Engineer: Which surface of the target, a DUF5666 domain-containing protein from Terriglobus, does this minibinder cover?

Target sequence: MIRTLAFFALTLSATSVYAAQDVASAVVGSVKAIDRAGKVVVVDTKDGAEHTFHFTDKVAVHVGDDTRDASKDTLHGIDKGTVVAVHYTAKGGRETAHEIDRVGDKGLHVVKGTVKDVDHGARTISIDTGKGTVETLRMTGDATEDAARATGKGTEKAAKVTAYYTVDAGKKTAHFVEQAF

Starting binder sequence: MSLEELVAEILANPDKAAELLSKYLPDEVKEVLEKKNPSEKEVKKAYRELRSMEEAVAQAIAESGVPGAKDVIYKVYSVFNKFMKRLYEKLQ

In silico complex, binder last:
Amino acid sequence: MIRTLAFFALTLSATSVYAAQDVASAVVGSVKAIDRAGKVVVVDTKDGAEHTFHFTDKVAVHVGDDTRDASKDTLHGIDKGTVVAVHYTAKGGRETAHEIDRVGDKGLHVVKGTVKDVDHGARTISIDTGKGTVETLRMTGDATEDAARATGKGTEKAAKVTAYYTVDAGKKTAHFVEQAF
Amino acid sequence: MSLEELVAEILANPDKAAELLSKYLPDEVKEVLEKKNPSEKEVKKAYRELRSMEEAVAQAIAESGVPGAKDVIYKVYSVFNKFMKRLYEKLQ
Repeated sequence: MIRTLAFFALTLSATSVYAAQDVASAVVGSVKAIDRAGKVVVVDTKDGAEHTFHFTDKVAVHVGDDTRDASKDTLHGIDKGTVVAVHYTAKGGRETAHEIDRVGDKGLHVVKGTVKDVDHGARTISIDTGKGTVETLRMTGDATEDAARATGKGTEKAAKVTAYYTVDAGKKTAHFVEQAF
Repeated sequence: MSLEELVAEILANPDKAAELLSKYLPDEVKEVLEKKNPSEKEVKKAYRELRSMEEAVAQAIAESGVPGAKDVIYKVYSVFNKFMKRLYEKLQ
């Protein structure tokens, strides 16, 4: 008999028009397929699920510190096999990506460590790298929600995370934060 | 117990989320959590099931319209983070 929540998750996504739009989510995975004309990207996630994301020309794409070329090729720097982090919303069984970040080879800068502090109001995170340094990063709104998820909004002391960030004029901005183990 | 019943219980008793979620875990996930030396394949499959369950529970809580639902979702995330940590510790 079906005992897994995978069945229920699909059912919930398909059945609720107004409720589904309120849940923002994030996943990391490898690009399986891209249809640039149809504005679809298929991602196989690190946890073994498959997502079909729709996107618009407004999708934010970060493939390094320079994002200027996105207006002509929305997914420039993203190809089959690229490892990406995707922030998306679900509405009526349709998943729409609003941010796609390259987080593997040739992607965003990476810092791993133990969370020392998260300030959700100031949108900052401090990560103890375990190598005698503490990295302090600004966070986007999406990364702030990622950090809240990864730390139980601060109730999990010493949570381990990986943060993916850009550098602009010496300022480090995390765009994605995921739980590490 | 159905997902809807689980979510209603968690919303009614958020401090019992860990107990309630533990009881609701799929048998396959519980089995892997109790093994001393599960394979990497078993751990990854259990992790995927945990992520799927987490998403479904969080979605249902968000859709409930209950005041304070977001704080309950963060408690749920904390519980799932502990389950996922236990899984990956087995691969040391």

Analyst: Mainly the target's E145 to E156 stretch, nearby Q179 and F181, and the loop carrying D47. The binder's fourth and fifth helices make most of the contacts. All structures and outcomes here are computed, and none has been checked by experiment.

Engineer: If E54Y were made, would binding suffer?

Analyst: Yes, it is predicted to suffer. Binder E54, in helix 4, forms a salt bridge with target R149. Tyrosine trades the charge for a bulky ring, but the mutant has no reliable placement, so the cause is unclear.

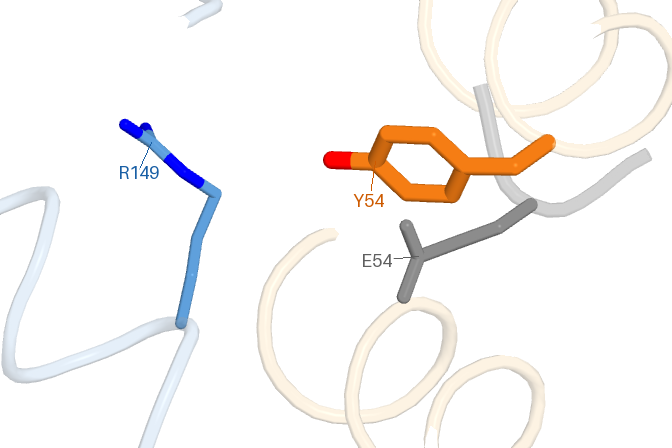
E54Y beside target R149, with the old side chain gray, the new one orange and target residues blue. Throughout, dashed lines are the polar contacts of just the one model drawn; the description keeps to bonds found in a majority of the models.

Engineer: Before I order E54L, does it hurt binding?

Analyst: No, it's essentially neutral in the prediction. Leucine makes no lasting contact, but the binder shifts: its D71 pairs with target K153, and its R51 escapes the like charge of target R149. The original salt bridge seems replaceable, so tyrosine's problem may be its bulk. The starting design stays.

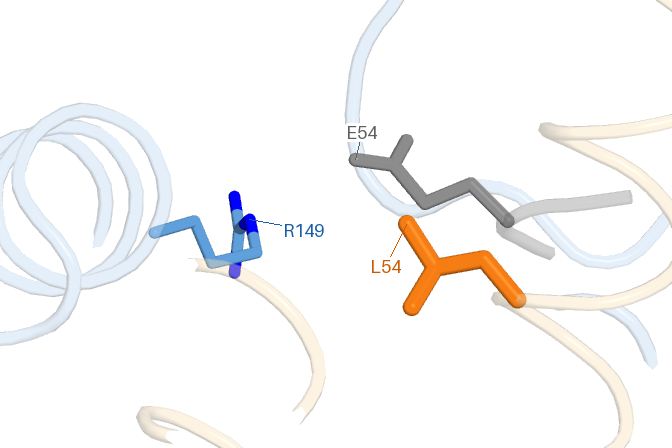
E54L with target R149.

Engineer: Is Y74E a stronger binder than the starting design?

Analyst: No, it is modelled as far weaker. Binder Y74, in helix 5, hydrogen-bonds to target E145 and rests against A148 and K153. The mutant finds no convincing fit, probably because glutamate removes that packing and sets a negative charge beside E145.

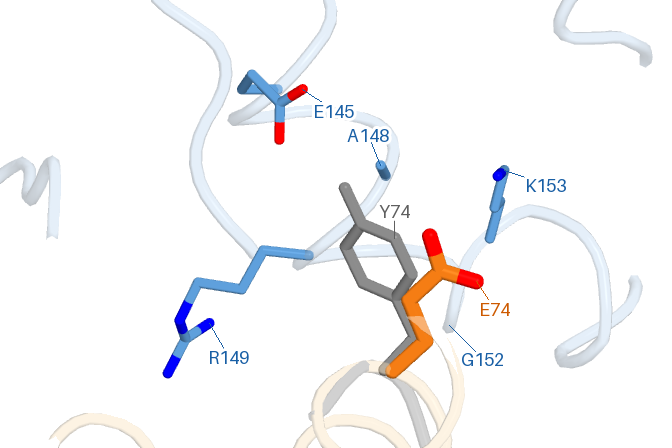
Y74E laid onto the earlier pose, with target E145, A148 and K153.

Engineer: Predict the consequence of K85F for target engagement.

Analyst: Probably weaker engagement. Binder K85, in helix 5, lies against target F181. Pairing two aromatic rings sounds attractive, but the mutant's placement becomes uncertain. A rigid ring may not fit where flexible lysine does.

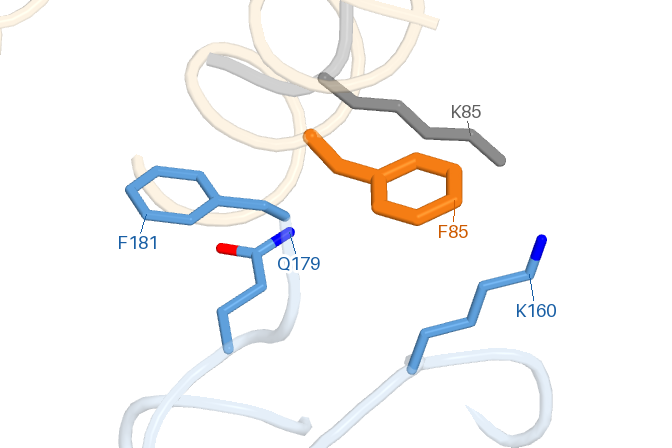
K85F with target K160, Q179 and F181.

Engineer: Would binding suffer with R48E?

Analyst: Yes, severely, according to the prediction. Binder R48, in helix 4, sits against target D47. Reversing its charge plausibly turns attraction into repulsion, and no dependable pose emerges.

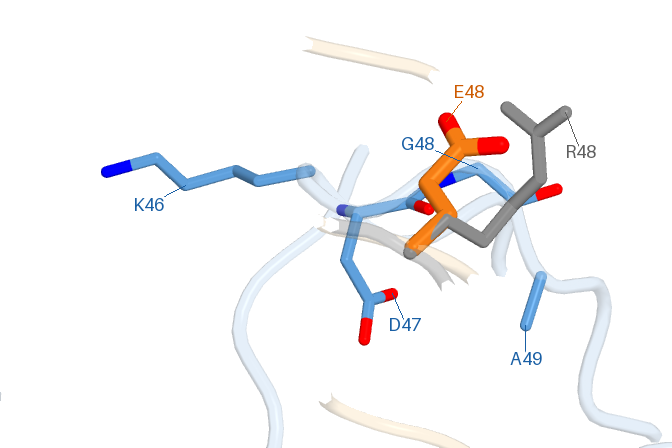
R48E laid onto the earlier pose, with target K46, D47, G48 and A49.

Engineer: Before D71G goes on the order sheet, does it do any harm?

Analyst: No, predicted binding holds steady. Neither aspartate nor glycine at this helix 5 position keeps a contact with the target. The binder moves, but to no advantage, so D71 stays.

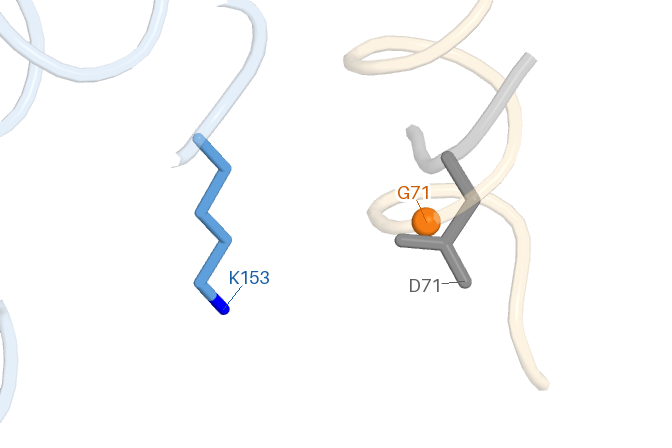
D71G with target K153.

Engineer: Does combining R48K, E55D, A56E and K85I give a stronger binder?

Analyst: No, a far weaker one is predicted. Binder R48 and K85 originally contact target D47 and F181, while E55 and A56, in helix 4, only graze target Y88 and L12. Lysine keeps arginine's charge but offers fewer hydrogen-bond donors, and isoleucine adds branching. With four substitutions and no trustworthy pose, none can be singled out.

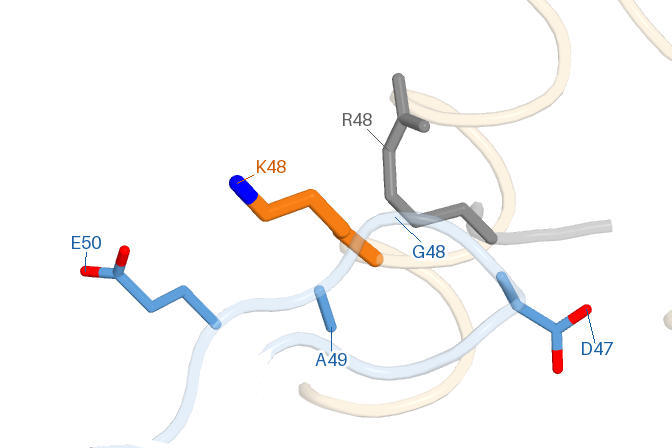
R48K with target D47, G48, A49 and E50.

Engineer: What do you expect from E55Q alone?

Analyst: Probably stronger engagement. Binder E55 only brushes target Y88, whereas glutamine lightly touches target S25, Y88 and A90 as the pose shifts. A neutral amide may be easier than a charge to tuck against these uncharged strand residues, though such faint contacts explain little. This becomes the best design so far.

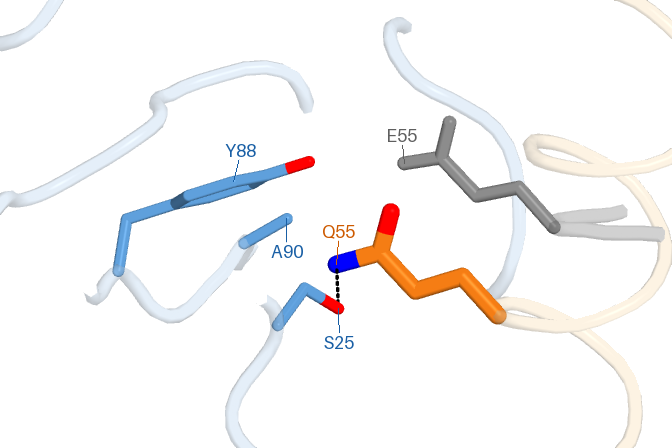
E55Q with target S25, Y88 and A90.

Engineer: If E4R, Q55M, A56S and Y88F were added to that binder, would binding suffer?

Analyst: No, it is expected to hold steady. Methionine packs more fully than glutamine against target S25, Y88, T89 and A90. Binder F88 keeps tyrosine's contact with target F181, and positions 4 and 56 stay out of contact. Binder R51 gains a hydrogen bond to target S25, and binder Q59 meets target V23. The extra contacts bring no net benefit, so the set is dropped.

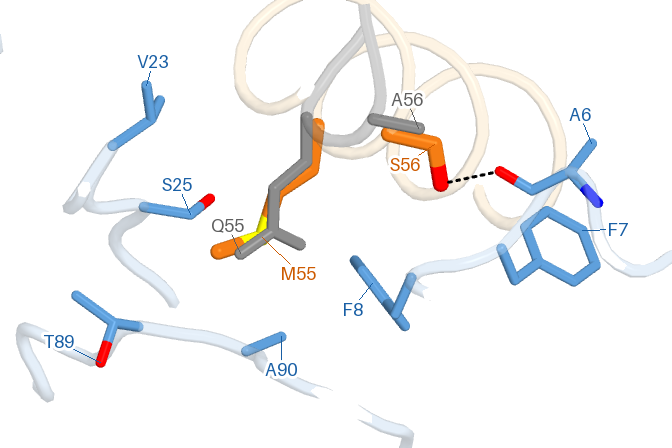
Q55M and A56S with target residues including V23, S25, T89 and A90.

Engineer: Before I order M84K, tell me: does it hurt binding?

Analyst: No, it's predicted to help. Binder M84, in helix 5, leans on target F181. Lysine's long carbon chain preserves that contact while its amine hydrogen-bonds to target Q179, which may explain the gain. The pose also shifts, separating target R149 from both the repelling binder R51 and the attracting E54. K84 is carried forward.

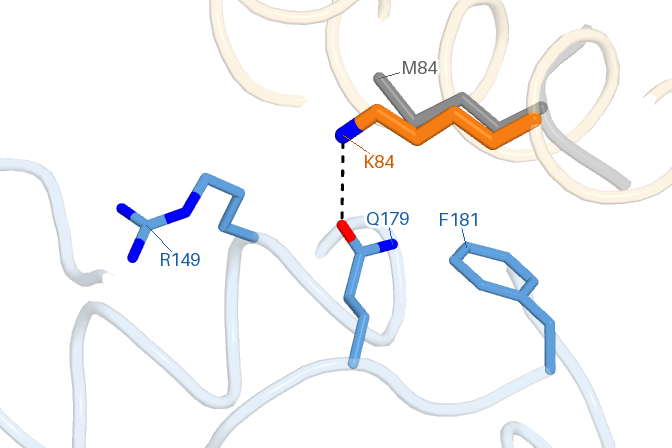
M84K with target R149, Q179 and F181.

Engineer: Is a mutant with R51Y, S78A, K84H and K85N stronger than the best design so far?

Analyst: No, it's computed to be much weaker. Beforehand, binder R51 hydrogen-bonds to the backbone of target A26, binder S78 to target T155 and E156, and binder K84 to target Q179, while both lysines touch target F181. Alanine loses the hydroxyl, and histidine and asparagine shorten the reach. The mutant has no credible pose, and the blame can't be divided.

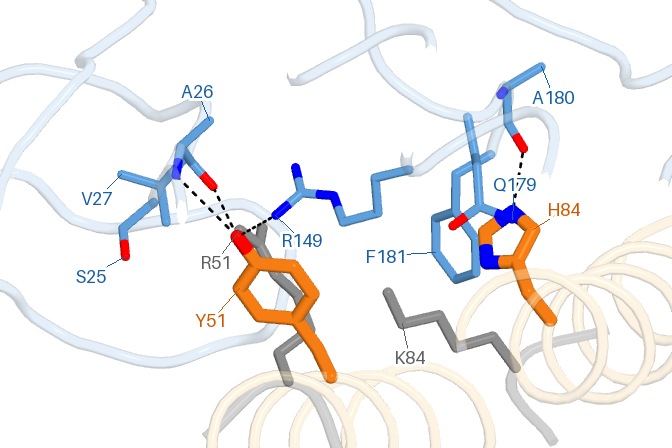
R51Y and K84H with target residues including A26, Q179 and F181.

Engineer: Predict the consequence of K85S.

Analyst: Probably stronger engagement. Binder position 85 gives up packing on target F181 and hydrogen-bonds to target Q179, while binder N81 loses a hydrogen bond to that residue. Along helix 4, R51 gains bonds to target S25 and Y88, and Q59 settles against target V23. Given phenylalanine's result, a small polar side chain may let the binder seat better. S85 is kept.

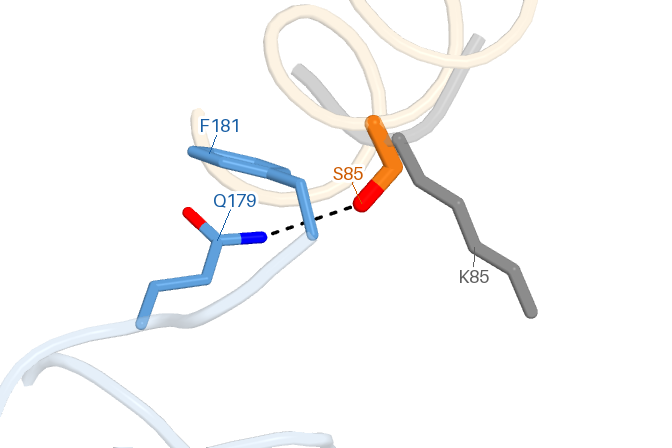
K85S with target Q179 and F181.

Engineer: If S2T, E9R, I10L and S52K were made together, would binding suffer?

Analyst: No, predicted binding actually improves. Binder position 2 is in a loop, 9 and 10 in helix 1, and 52 in helix 4. None holds a target contact before or after, so contacts don't explain the gain. The added positive charge or a subtle change in the fold could contribute. All four carry forward as a group.

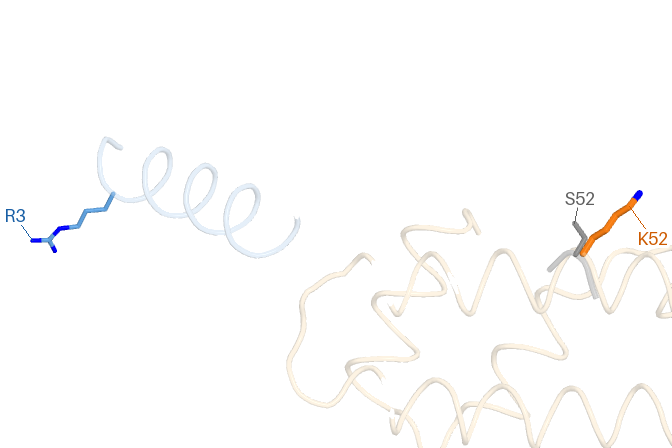
S52K with target R3.

Engineer: Before I order R48M, Y77M, K84R and Q92R together, do they hurt binding?

Analyst: Yes, modelled binding suffers badly. Binder R48 hydrogen-bonds to the backbone of target D47 and lies along D47 to A49, an arrangement whose polar part methionine cannot supply. Binder Y77 rests on target R149, binder K84 on target F181, and the terminal Q92 skims F181. No reliable pose remains. Losing R48 is a suspect, given R48E, but the other substitutions could matter too.

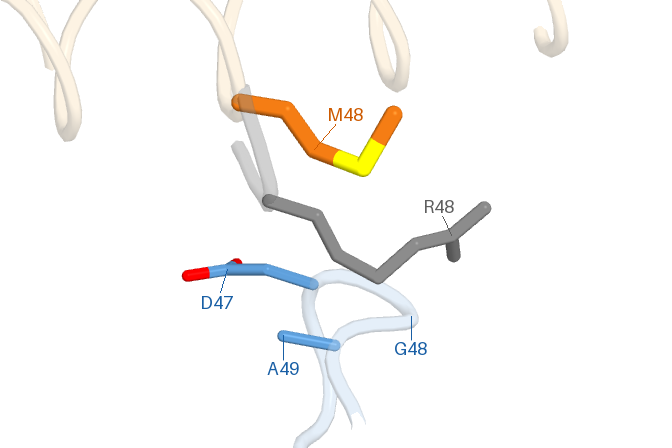
R48M with target D47, G48 and A49.

Engineer: Is A62R a stronger binder than the best design so far?

Analyst: No, it's predicted to be far weaker. Binder A62, in helix 4, just grazes target V23. Arginine forms a salt bridge with target E145, but the binder shifts. Its Q55 and Y74 gain contacts, while its R51, A58 and Q59 lose theirs with target S25, V23 and D22, respectively. The large side chain apparently displaces helix 4, costing more than the bridge returns.

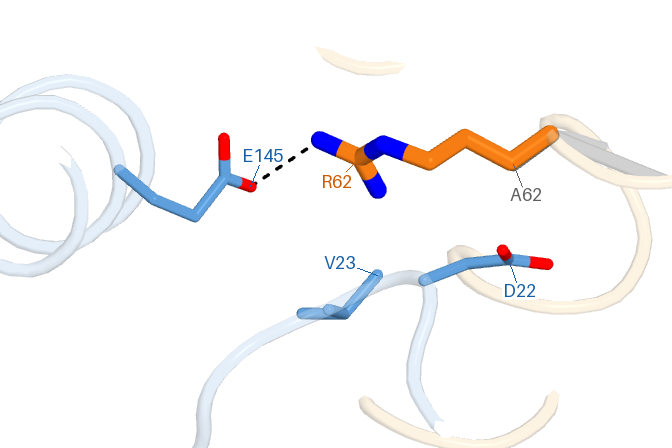
A62R with target D22, V23 and E145, the old binder laid onto the new pose.

Engineer: What would N81L do to target engagement?

Analyst: Probably weaken it greatly. Binder N81, in helix 5, hydrogen-bonds to target E156 and the backbone of R149 and A150. Leucine packs against target A150, T151, E156 and Q179 but cannot replace those bonds. Binder S78 and R51 also lose hydrogen bonds, despite new contacts from Q55 and Y77. Covering polar groups without satisfying them is the likely cost.

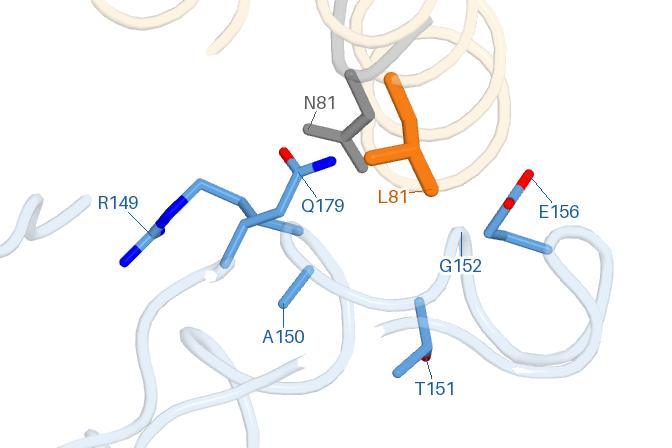
N81L with target R149, A150, T151, E156 and Q179.

Engineer: Which design comes out best overall?

Analyst: The one carrying S2T, E9R, I10L, S52K, E55Q, M84K and K85S. It is predicted to bind far better than the start, with a confidently modelled interface.

Its sequence is: MTLEELVARLLANPDKAAELLSKYLPDEVKEVLEKKNPSEKEVKKAYRELRKMEQAVAQAIAESGVPGAKDVIYKVYSVFNKFKSRLYEKLQ

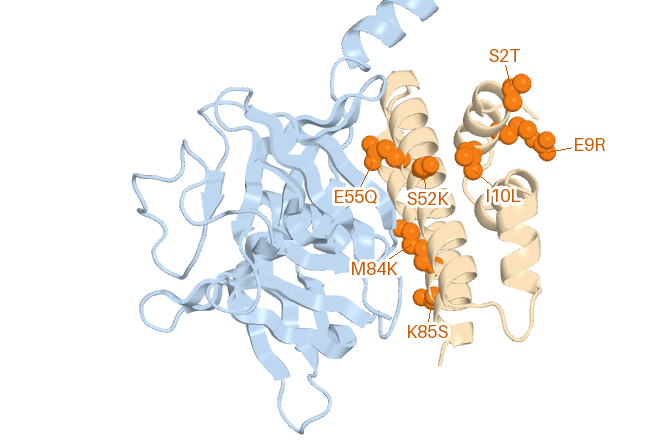
The final complex, with the target pale blue, the binder pale orange and side chains differing from the start as orange spheres.

Engineer: So what does this target want from a binder?

Analyst: The predictions favor polar partners backed by packing. On binder helix 5, that means Y74 against target E145, A148 and K153, S78 bonding to target E156, and N81 bonding to E156 and the target backbone. They also favor lysine at binder 84 and the ring of binder Y88 against target F181, with small, polar S85 meeting target Q179.

On binder helix 4, they favor R48 at the target's D47 loop and R51 bonding to target S25, A26 and Y88. Neutral Q55 and Q59 hydrogen-bond to the backbone of target V23, and position 62 is best left small.

They argue against glutamate at binder 48 or 74, aromatic bulk at 54 or 85, leucine in place of N81, and any new salt bridge that comes at the expense of the helix 4 contacts.